Antibody variants against elongation factor P

The target was elongation factor P from Deinococcus deserti, a translation factor that helps ribosomes through runs of proline. The site lay mostly on beta strands, with a small hydrophobic patch among charged and polar side chains.

Target sequence: MISVTELRNGTKVEMDGGLWECLDYSHLKMGRGGAKVVTKFRNMETGSIVDRTFNSGEKLQDIYVEGKKMQYLYKDGADFMFMDMDTFEQVILPPSLVGDAAKFMKENTEVEVAMYGEKALTITLPNQVILKIVETDPGVRGDTVSGGTKPAKLETGAVVQVPLFVEQDTNVKVDTRTGQYLSRA

Starting antibody Fv: VH: QVQLVQSGAEVKKPGASVKVSCKASGYTFTDDDINWMRQAPGQGLEWMGWIDPENGETTYADKFQGRVTFTLDTSISTAYMELSRLRSDDTAVYYCARENKKSSPMPFDKWGQGTLVTVSS VL: DVVMTQSPLSLPVTLGQPASISCRSSQSLQYSPSFTFLHWYLQKPGQSPQLLIYLASRRFWGVPDRFSGSGSGTDFTLKISRVEAEDVGVYYCMQQSEEPFTFGQGTKLEIK

The two are predicted to dock like this:
Amino acid sequence: MISVTELRNGTKVEMDGGLWECLDYSHLKMGRGGAKVVTKFRNMETGSIVDRTFNSGEKLQDIYVEGKKMQYLYKDGADFMFMDMDTFEQVILPPSLVGDAAKFMKENTEVEVAMYGEKALTITLPNQVILKIVETDPGVRGDTVSGGTKPAKLETGAVVQVPLFVEQDTNVKVDTRTGQYLSRA
Amino acid sequence: QVQLVQSGAEVKKPGASVKVSCKASGYTFTDDDINWMRQAPGQGLEWMGWIDPENGETTYADKFQGRVTFTLDTSISTAYMELSRLRSDDTAVYYCARENKKSSPMPFDKWGQGTLVTVSS
Amino acid sequence: DVVMTQSPLSLPVTLGQPASISCRSSQSLQYSPSFTFLHWYLQKPGQSPQLLIYLASRRFWGVPDRFSGSGSGTDFTLKISRVEAEDVGVYYCMQQSEEPFTFGQGTKLEIK
């Protein structure tokens, strides 16, 4: 239990039947009596964002969310198979949790899974991954001067824009948050 | 459907007290604060303070400190404002309003219909 | 106390024309990136006030999109893109950043 006056960005709480992360807060100055705390929270399960106002005497149940390192092994039907890097036990994560991360996740990619007890809440890829281009138009000599781009299909199936000089079978570094080409690897 | 229904108009002599009721419906009464405002005839709005129905905590604007008391009857989802030692310049329409804070924190998103209090000698 | 100053205090407008109301606070109402504690209310003749805009720019549920709020810090504006007959009344800004919560003097909008 924590006082609402102890809320900071990143504080995680259980409230209103859900798991929430504080994104922003502000204390309203009060005459006599307590302050009010106006907050913005993100639901850690649904991603929805709400604002809440508390009187200073209110308390919330703080929670601990553990980041576990896992390695992607393979896809089995709709399910994604991972290995816990501390215990080496295999763990099944559903496609709803993996979501768009699958676009940039090849076998042996290490990820971080946010855990509340045994419940997986979110999956986070490394900020950068190295992936192979399996299909793109032929490269053009000197096209770095023009600044043009073209689509390239990655080994994971995702499509990214690359400079015209980049060829099929090239390994490229991709930003997993933006989906943007960063460099040849 | 959220509603705040206030008690009827009152005529009082200087020095008397008045107690205005504000009955809430359509939401969990203890979730949100009740604020009180007043509006003298032909004038703007003035905030008087608030009460938290969950724990009974109150705040009064300094101007009214010592003359106003907010109370509750949670069994009937009703808030009360009592103003004592009335003066002619206390003649106003008195409003209660909900300060929504749990489901969608919006200031004074529902108001009562108002209660005219006339103080005349 | 935070002083809220509205202008104009009287606003005659031709039907269908835009209207703009200014509100200035004696101190900043923005305490964080997400929160600016400035709200707008309309009091129609013979009625209690109703919420239009909260946190400077957020339109309350059911308020027509011809109403918009803008501003930050100490200077705020309520705009009506096309005034309709039902928009007649007194408009108040209110600050909620510091107790006592205070209202502007009101702007009476009339059809001329």

All complexes were computer models, and all binding outcomes were predictions rather than measurements. H: and L: mark the antibody's heavy and light chains, target residues have no prefix, and numbering is sequential along each chain.

At the start, H:D33 and H:E99 formed salt bridges with K36, while H:K101 paired its backbone with T53 and its charge with E58. From CDR-L1, L:F35 and L:F37 covered the surface around V38 and L28. Each design was compared with the reference, the best design up to that point.

With L:Y31K and L:E99A, the predicted association with the target improved. In CDR-L1, the tyrosine had only grazed S26, H27 and K29, and the lysine grazed just S26. In CDR-L3, the alanine gave up a hydrogen bond to the G31 backbone but kept the backbone pairing with K29 and the contact with M30, which L:F101 now joined. Better packing may have helped, though neither mutation was tested alone. This design became the reference.

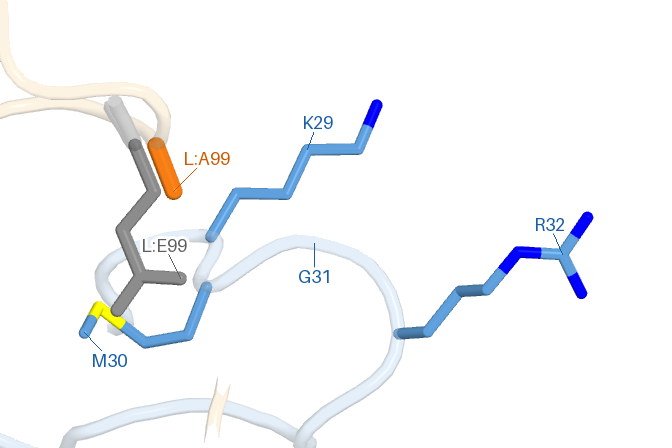
L:E99A near K29, M30, G31 and R32, with the old side chain gray, the new one orange and target residues blue. Throughout, dashed lines are the polar contacts of just the one model drawn; a bond that most other predictions lack is treated as absent in the text.

The H:P107A and L:R58N design was predicted to bind better than the reference. Position H:107, in CDR-H3, had no lasting target contact before or after, and the CDR-L2 asparagine dropped the arginine's salt bridge to D51. Elsewhere, L:Q96 eased off L28 and L:A99 lost its pairing with K29, but H:M106 settled against L28, K36 and V38. Burying that methionine plausibly outweighed the losses. Both mutations were carried forward.

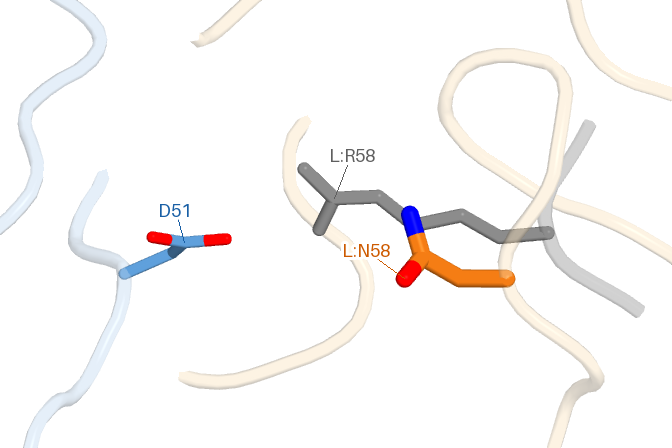
L:R58N shown with target residue D51.

For H:D33H with L:A99D, the predicted outcome was a loss of affinity. The CDR-H1 histidine hydrogen-bonded to K36 and N55, but the aspartate's salt bridge to K36 was gone. L:D99 kept the alanine's contact with M30 and added packing and a hydrogen bond at G31. Removing the negative charge at H:33 seemed the likelier cost, and the reference stood.

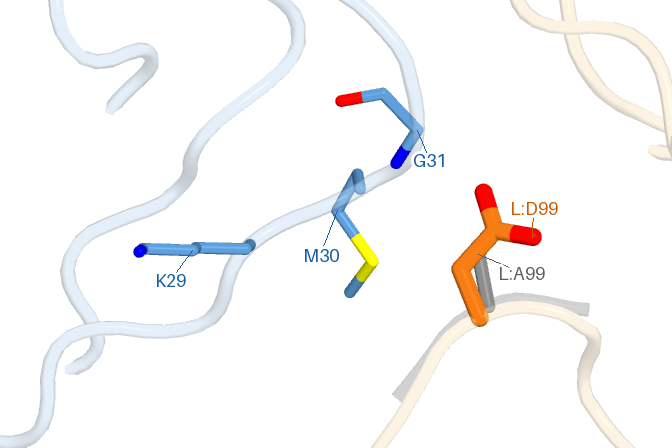
L:A99D beside K29, M30 and G31.

H:E54K and L:Q96S made the modelled binding stronger. In CDR-H2, the glutamate had held no stable contact, and the lysine just brushed E58. The CDR-L3 serine lightly touched L28, as the glutamine had, and also M30. Such faint contacts explained little, although a positive charge should suit the neighborhood of E58 better than a negative one. This became the reference.

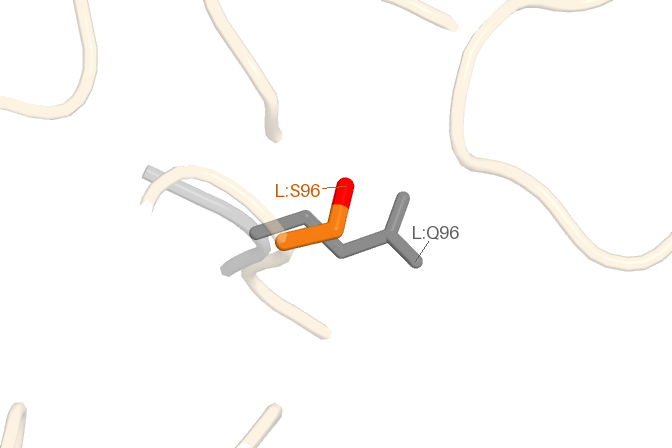
L:Q96S, with no target residue near enough to be drawn.

With H:D52S and L:L55W, the computed association deteriorated. The CDR-H2 serine preserved the hydrogen bond to N55. In CDR-L2, tryptophan lay against D51, which leucine had scarcely reached, while L:F35 came off D51 and H:P105 off V38. The larger ring may have disturbed its neighbors, though the serine could also have contributed. Neither was kept.

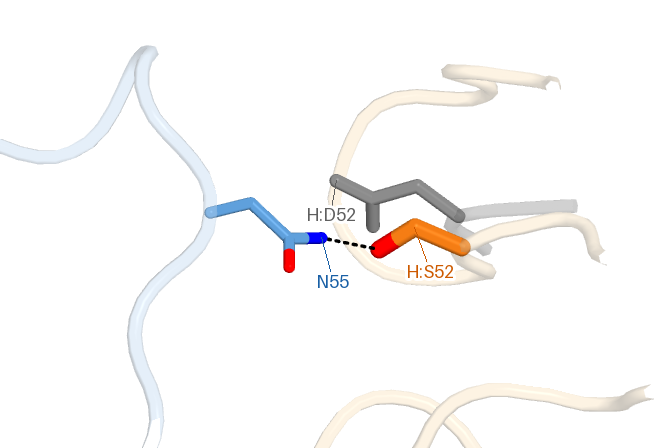
H:D52S next to N55.

The H:M106E and L:S32Q design was a far worse predicted binder than the reference. Glutamate retained the methionine's contact with V38 but let go of L28 and K36. In CDR-L1, glutamine rested on S26 in place of the serine's hydrogen bonds to D24 and S26. A charge on a hydrophobic patch and the loss of those bonds could both have been costly, and the design was dropped.

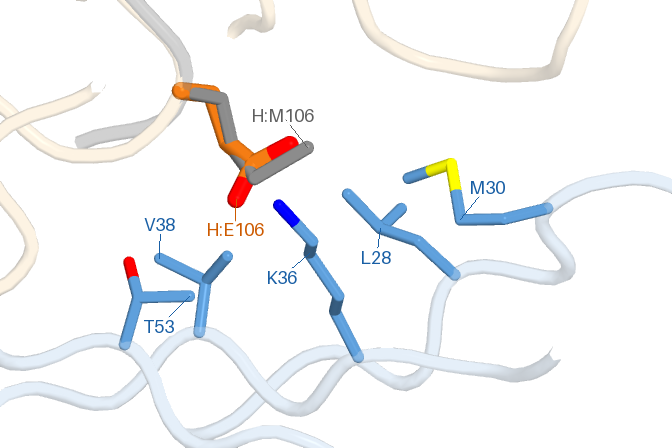
H:M106E among L28, M30, K36, V38 and T53.

For H:T59R with L:S32W, the prediction was lower affinity. The CDR-H2 arginine hydrogen-bonded to the backbone of M30, a residue the threonine had only skimmed. The tryptophan, however, lost the serine's bonds and found no steady partner, and L:S34 and L:F35 slipped off K40. Position L:32 appeared to need a small polar side chain. The reference was unchanged.

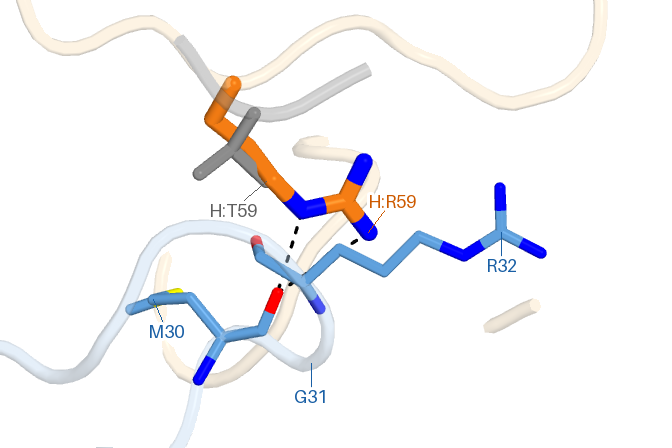
H:T59R near M30, G31 and R32.

H:M106V and L:S96L were expected to make binding weaker. Valine reached L28 but no longer K36 or V38, and leucine, like the serine before it, made only glancing contact. Hydrophobicity at H:106 was probably insufficient without length, although the leucine's share could not be separated. Both were set aside.

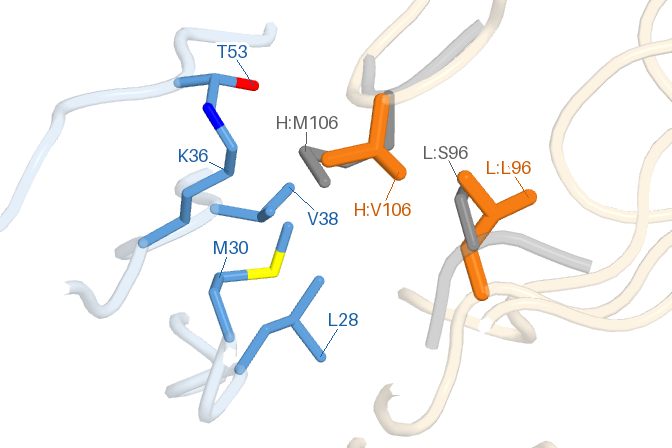
H:M106V and L:S96L with L28, M30, K36, V38 and T53.

With H:W50Y and H:P105L, the predicted association held about level. The CDR-H2 tyrosine lay against M30 and K36 just as the tryptophan had, suggesting that either ring could serve. In CDR-H3, leucine kept the proline's contacts with V38 and D51 and added R52, while H:K102 lost its salt bridge to D16. With no net gain, the reference stayed.

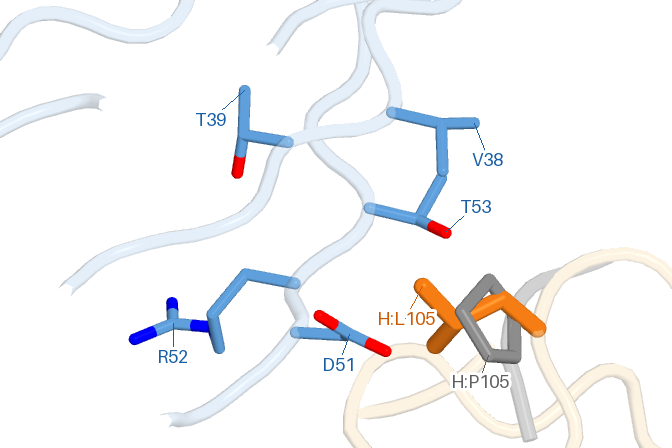
H:P105L with V38, T39, D51, R52 and T53.

The H:D52N and L:A99D design was modelled as about as good a binder as the reference. Asparagine reduced the hydrogen bond with N55 to a light touch, and L:D99 again added a bond to the G31 backbone. The effects may have been small or may have cancelled, which fitted H:D33H being the earlier liability. Neither mutation was adopted.

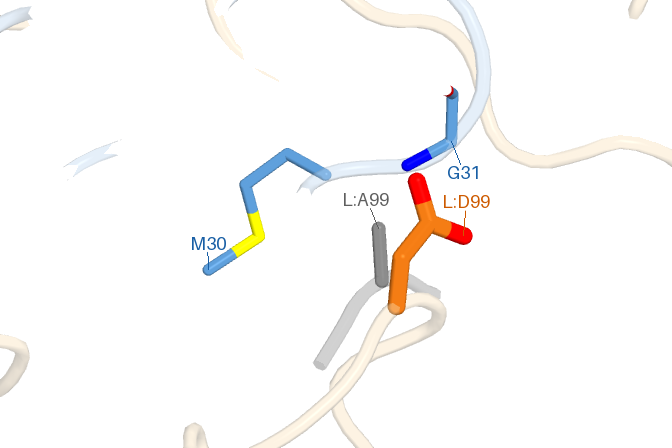
L:A99D alongside M30 and G31.

For L:K31F with L:A99R, the predicted affinity was essentially unchanged. Phenylalanine took over the contact that the lysine had by now made with L28. Arginine stayed against M30 and bonded to its backbone, but sat near the like charge of R32, which perhaps offset the new bond. The reference was retained.

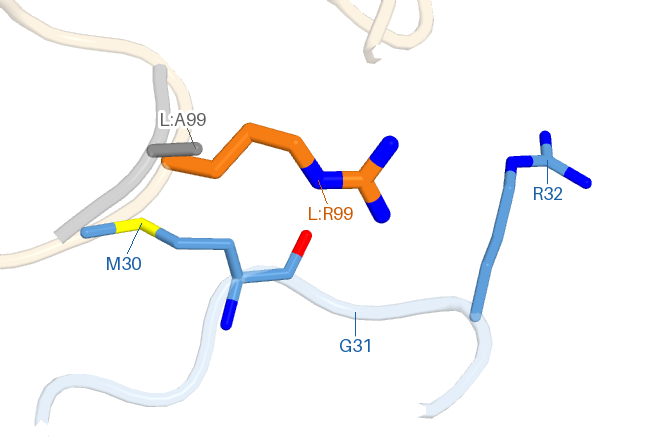
L:A99R near M30, G31 and R32.

H:K101R and H:M106F made the computed binding far weaker. In CDR-H3, arginine preserved the lysine's links to T53 and E58 but lost its hydrogen bond to N55. Phenylalanine kept the methionine's partners and added T53. Polar contacts from H:D33 to N55, H:K102 to D16 and L:S32 to S26 also vanished. The bulkier pair may have crowded the interface, but the contacts alone did not explain so large a drop. The design was discarded.

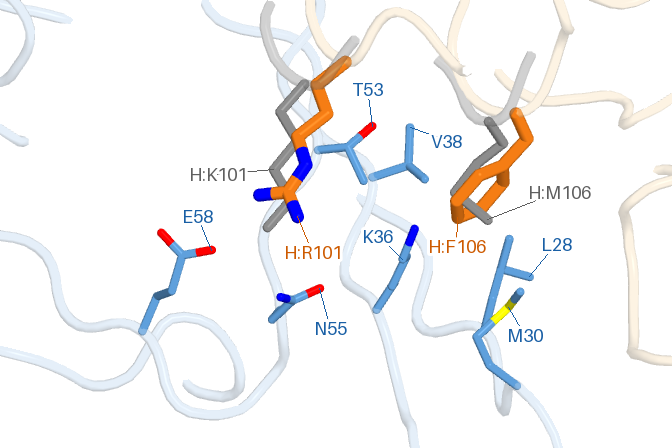
H:K101R and H:M106F with L28, K36, V38, T53, N55 and E58.

With H:E99S and H:K101S, the modelled association seemed to hold. These CDR-H3 serines gave up the salt bridges to K36 and E58 and the other side-chain contacts, leaving only the backbone pairing of H:101 with T53. Those salt bridges may have barely repaid the cost of stripping water from their charges. The reference remained in place.

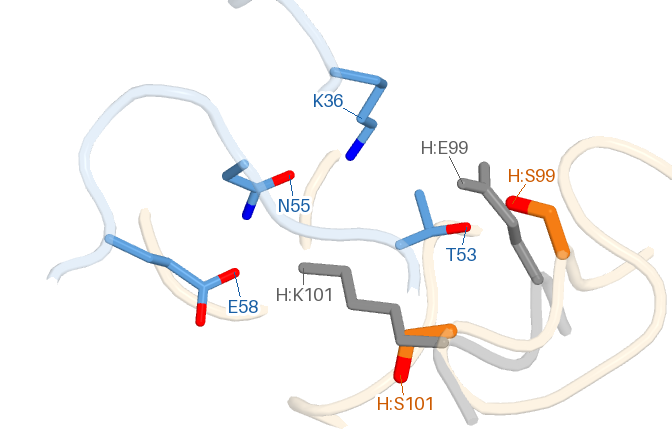
H:E99S and H:K101S with K36, T53, N55 and E58.

The H:K101S and L:K31R design was predicted to bind about as well as the reference. Serine again kept only the backbone bond to T53, and arginine replaced lysine against L28. This suggested that the backbone mattered more than the lysine side chain at H:101. Neither mutation was carried forward.

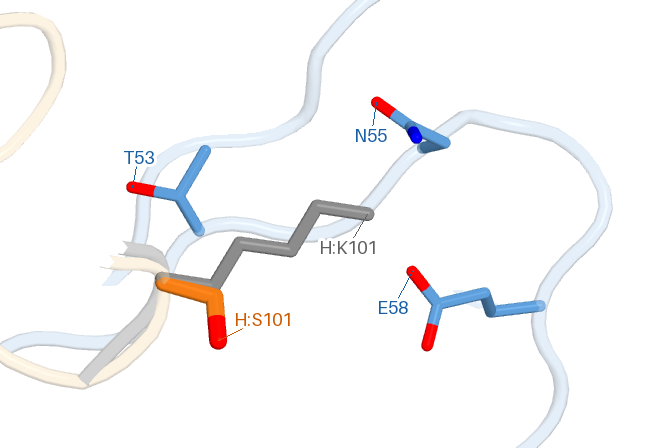
H:K101S beside T53, N55 and E58.

The best design overall combined H:E54K, H:P107A, L:Y31K, L:R58N, L:Q96S and L:E99A. Its predicted binding was far better than that of the start, with moderate confidence in the modelled interface.

Its sequence: VH: QVQLVQSGAEVKKPGASVKVSCKASGYTFTDDDINWMRQAPGQGLEWMGWIDPKNGETTYADKFQGRVTFTLDTSISTAYMELSRLRSDDTAVYYCARENKKSSPMAFDKWGQGTLVTVSS VL: DVVMTQSPLSLPVTLGQPASISCRSSQSLQKSPSFTFLHWYLQKPGQSPQLLIYLASNRFWGVPDRFSGSGSGTDFTLKISRVEAEDVGVYYCMQSSEAPFTFGQGTKLEIK

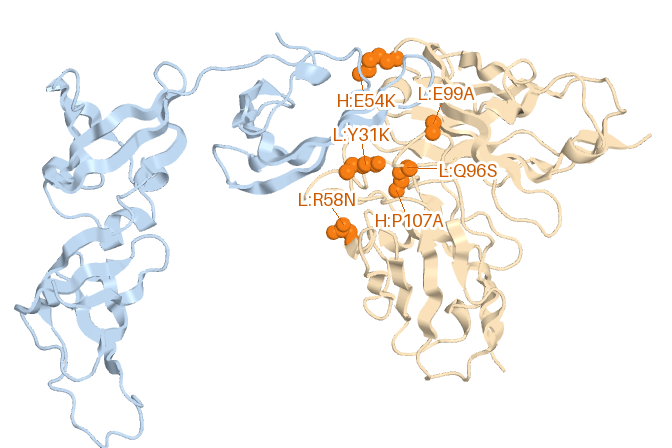
The final complex, with the target pale blue, the binder pale orange and side chains that differ from the start as orange spheres.

Taken together, and allowing for mutations having come in pairs, the predictions favored a long, flexible, hydrophobic side chain at H:106 over L28, K36 and V38, an acid at H:33 facing K36, and a small hydrogen-bonding residue at L:32 beside D24 and S26. The rings of L:F35 and L:F37 covered the strands but were never varied. There was latitude for either aromatic tried at H:50, for lysine, arginine or phenylalanine at L:31, for either charge at L:99, and for serine at H:99 and H:101, with the backbone pairing to T53 intact. The predictions argued against a charged, short or aromatic residue at H:106, larger side chains at L:32 and, less certainly, histidine at H:33 or tryptophan at L:55.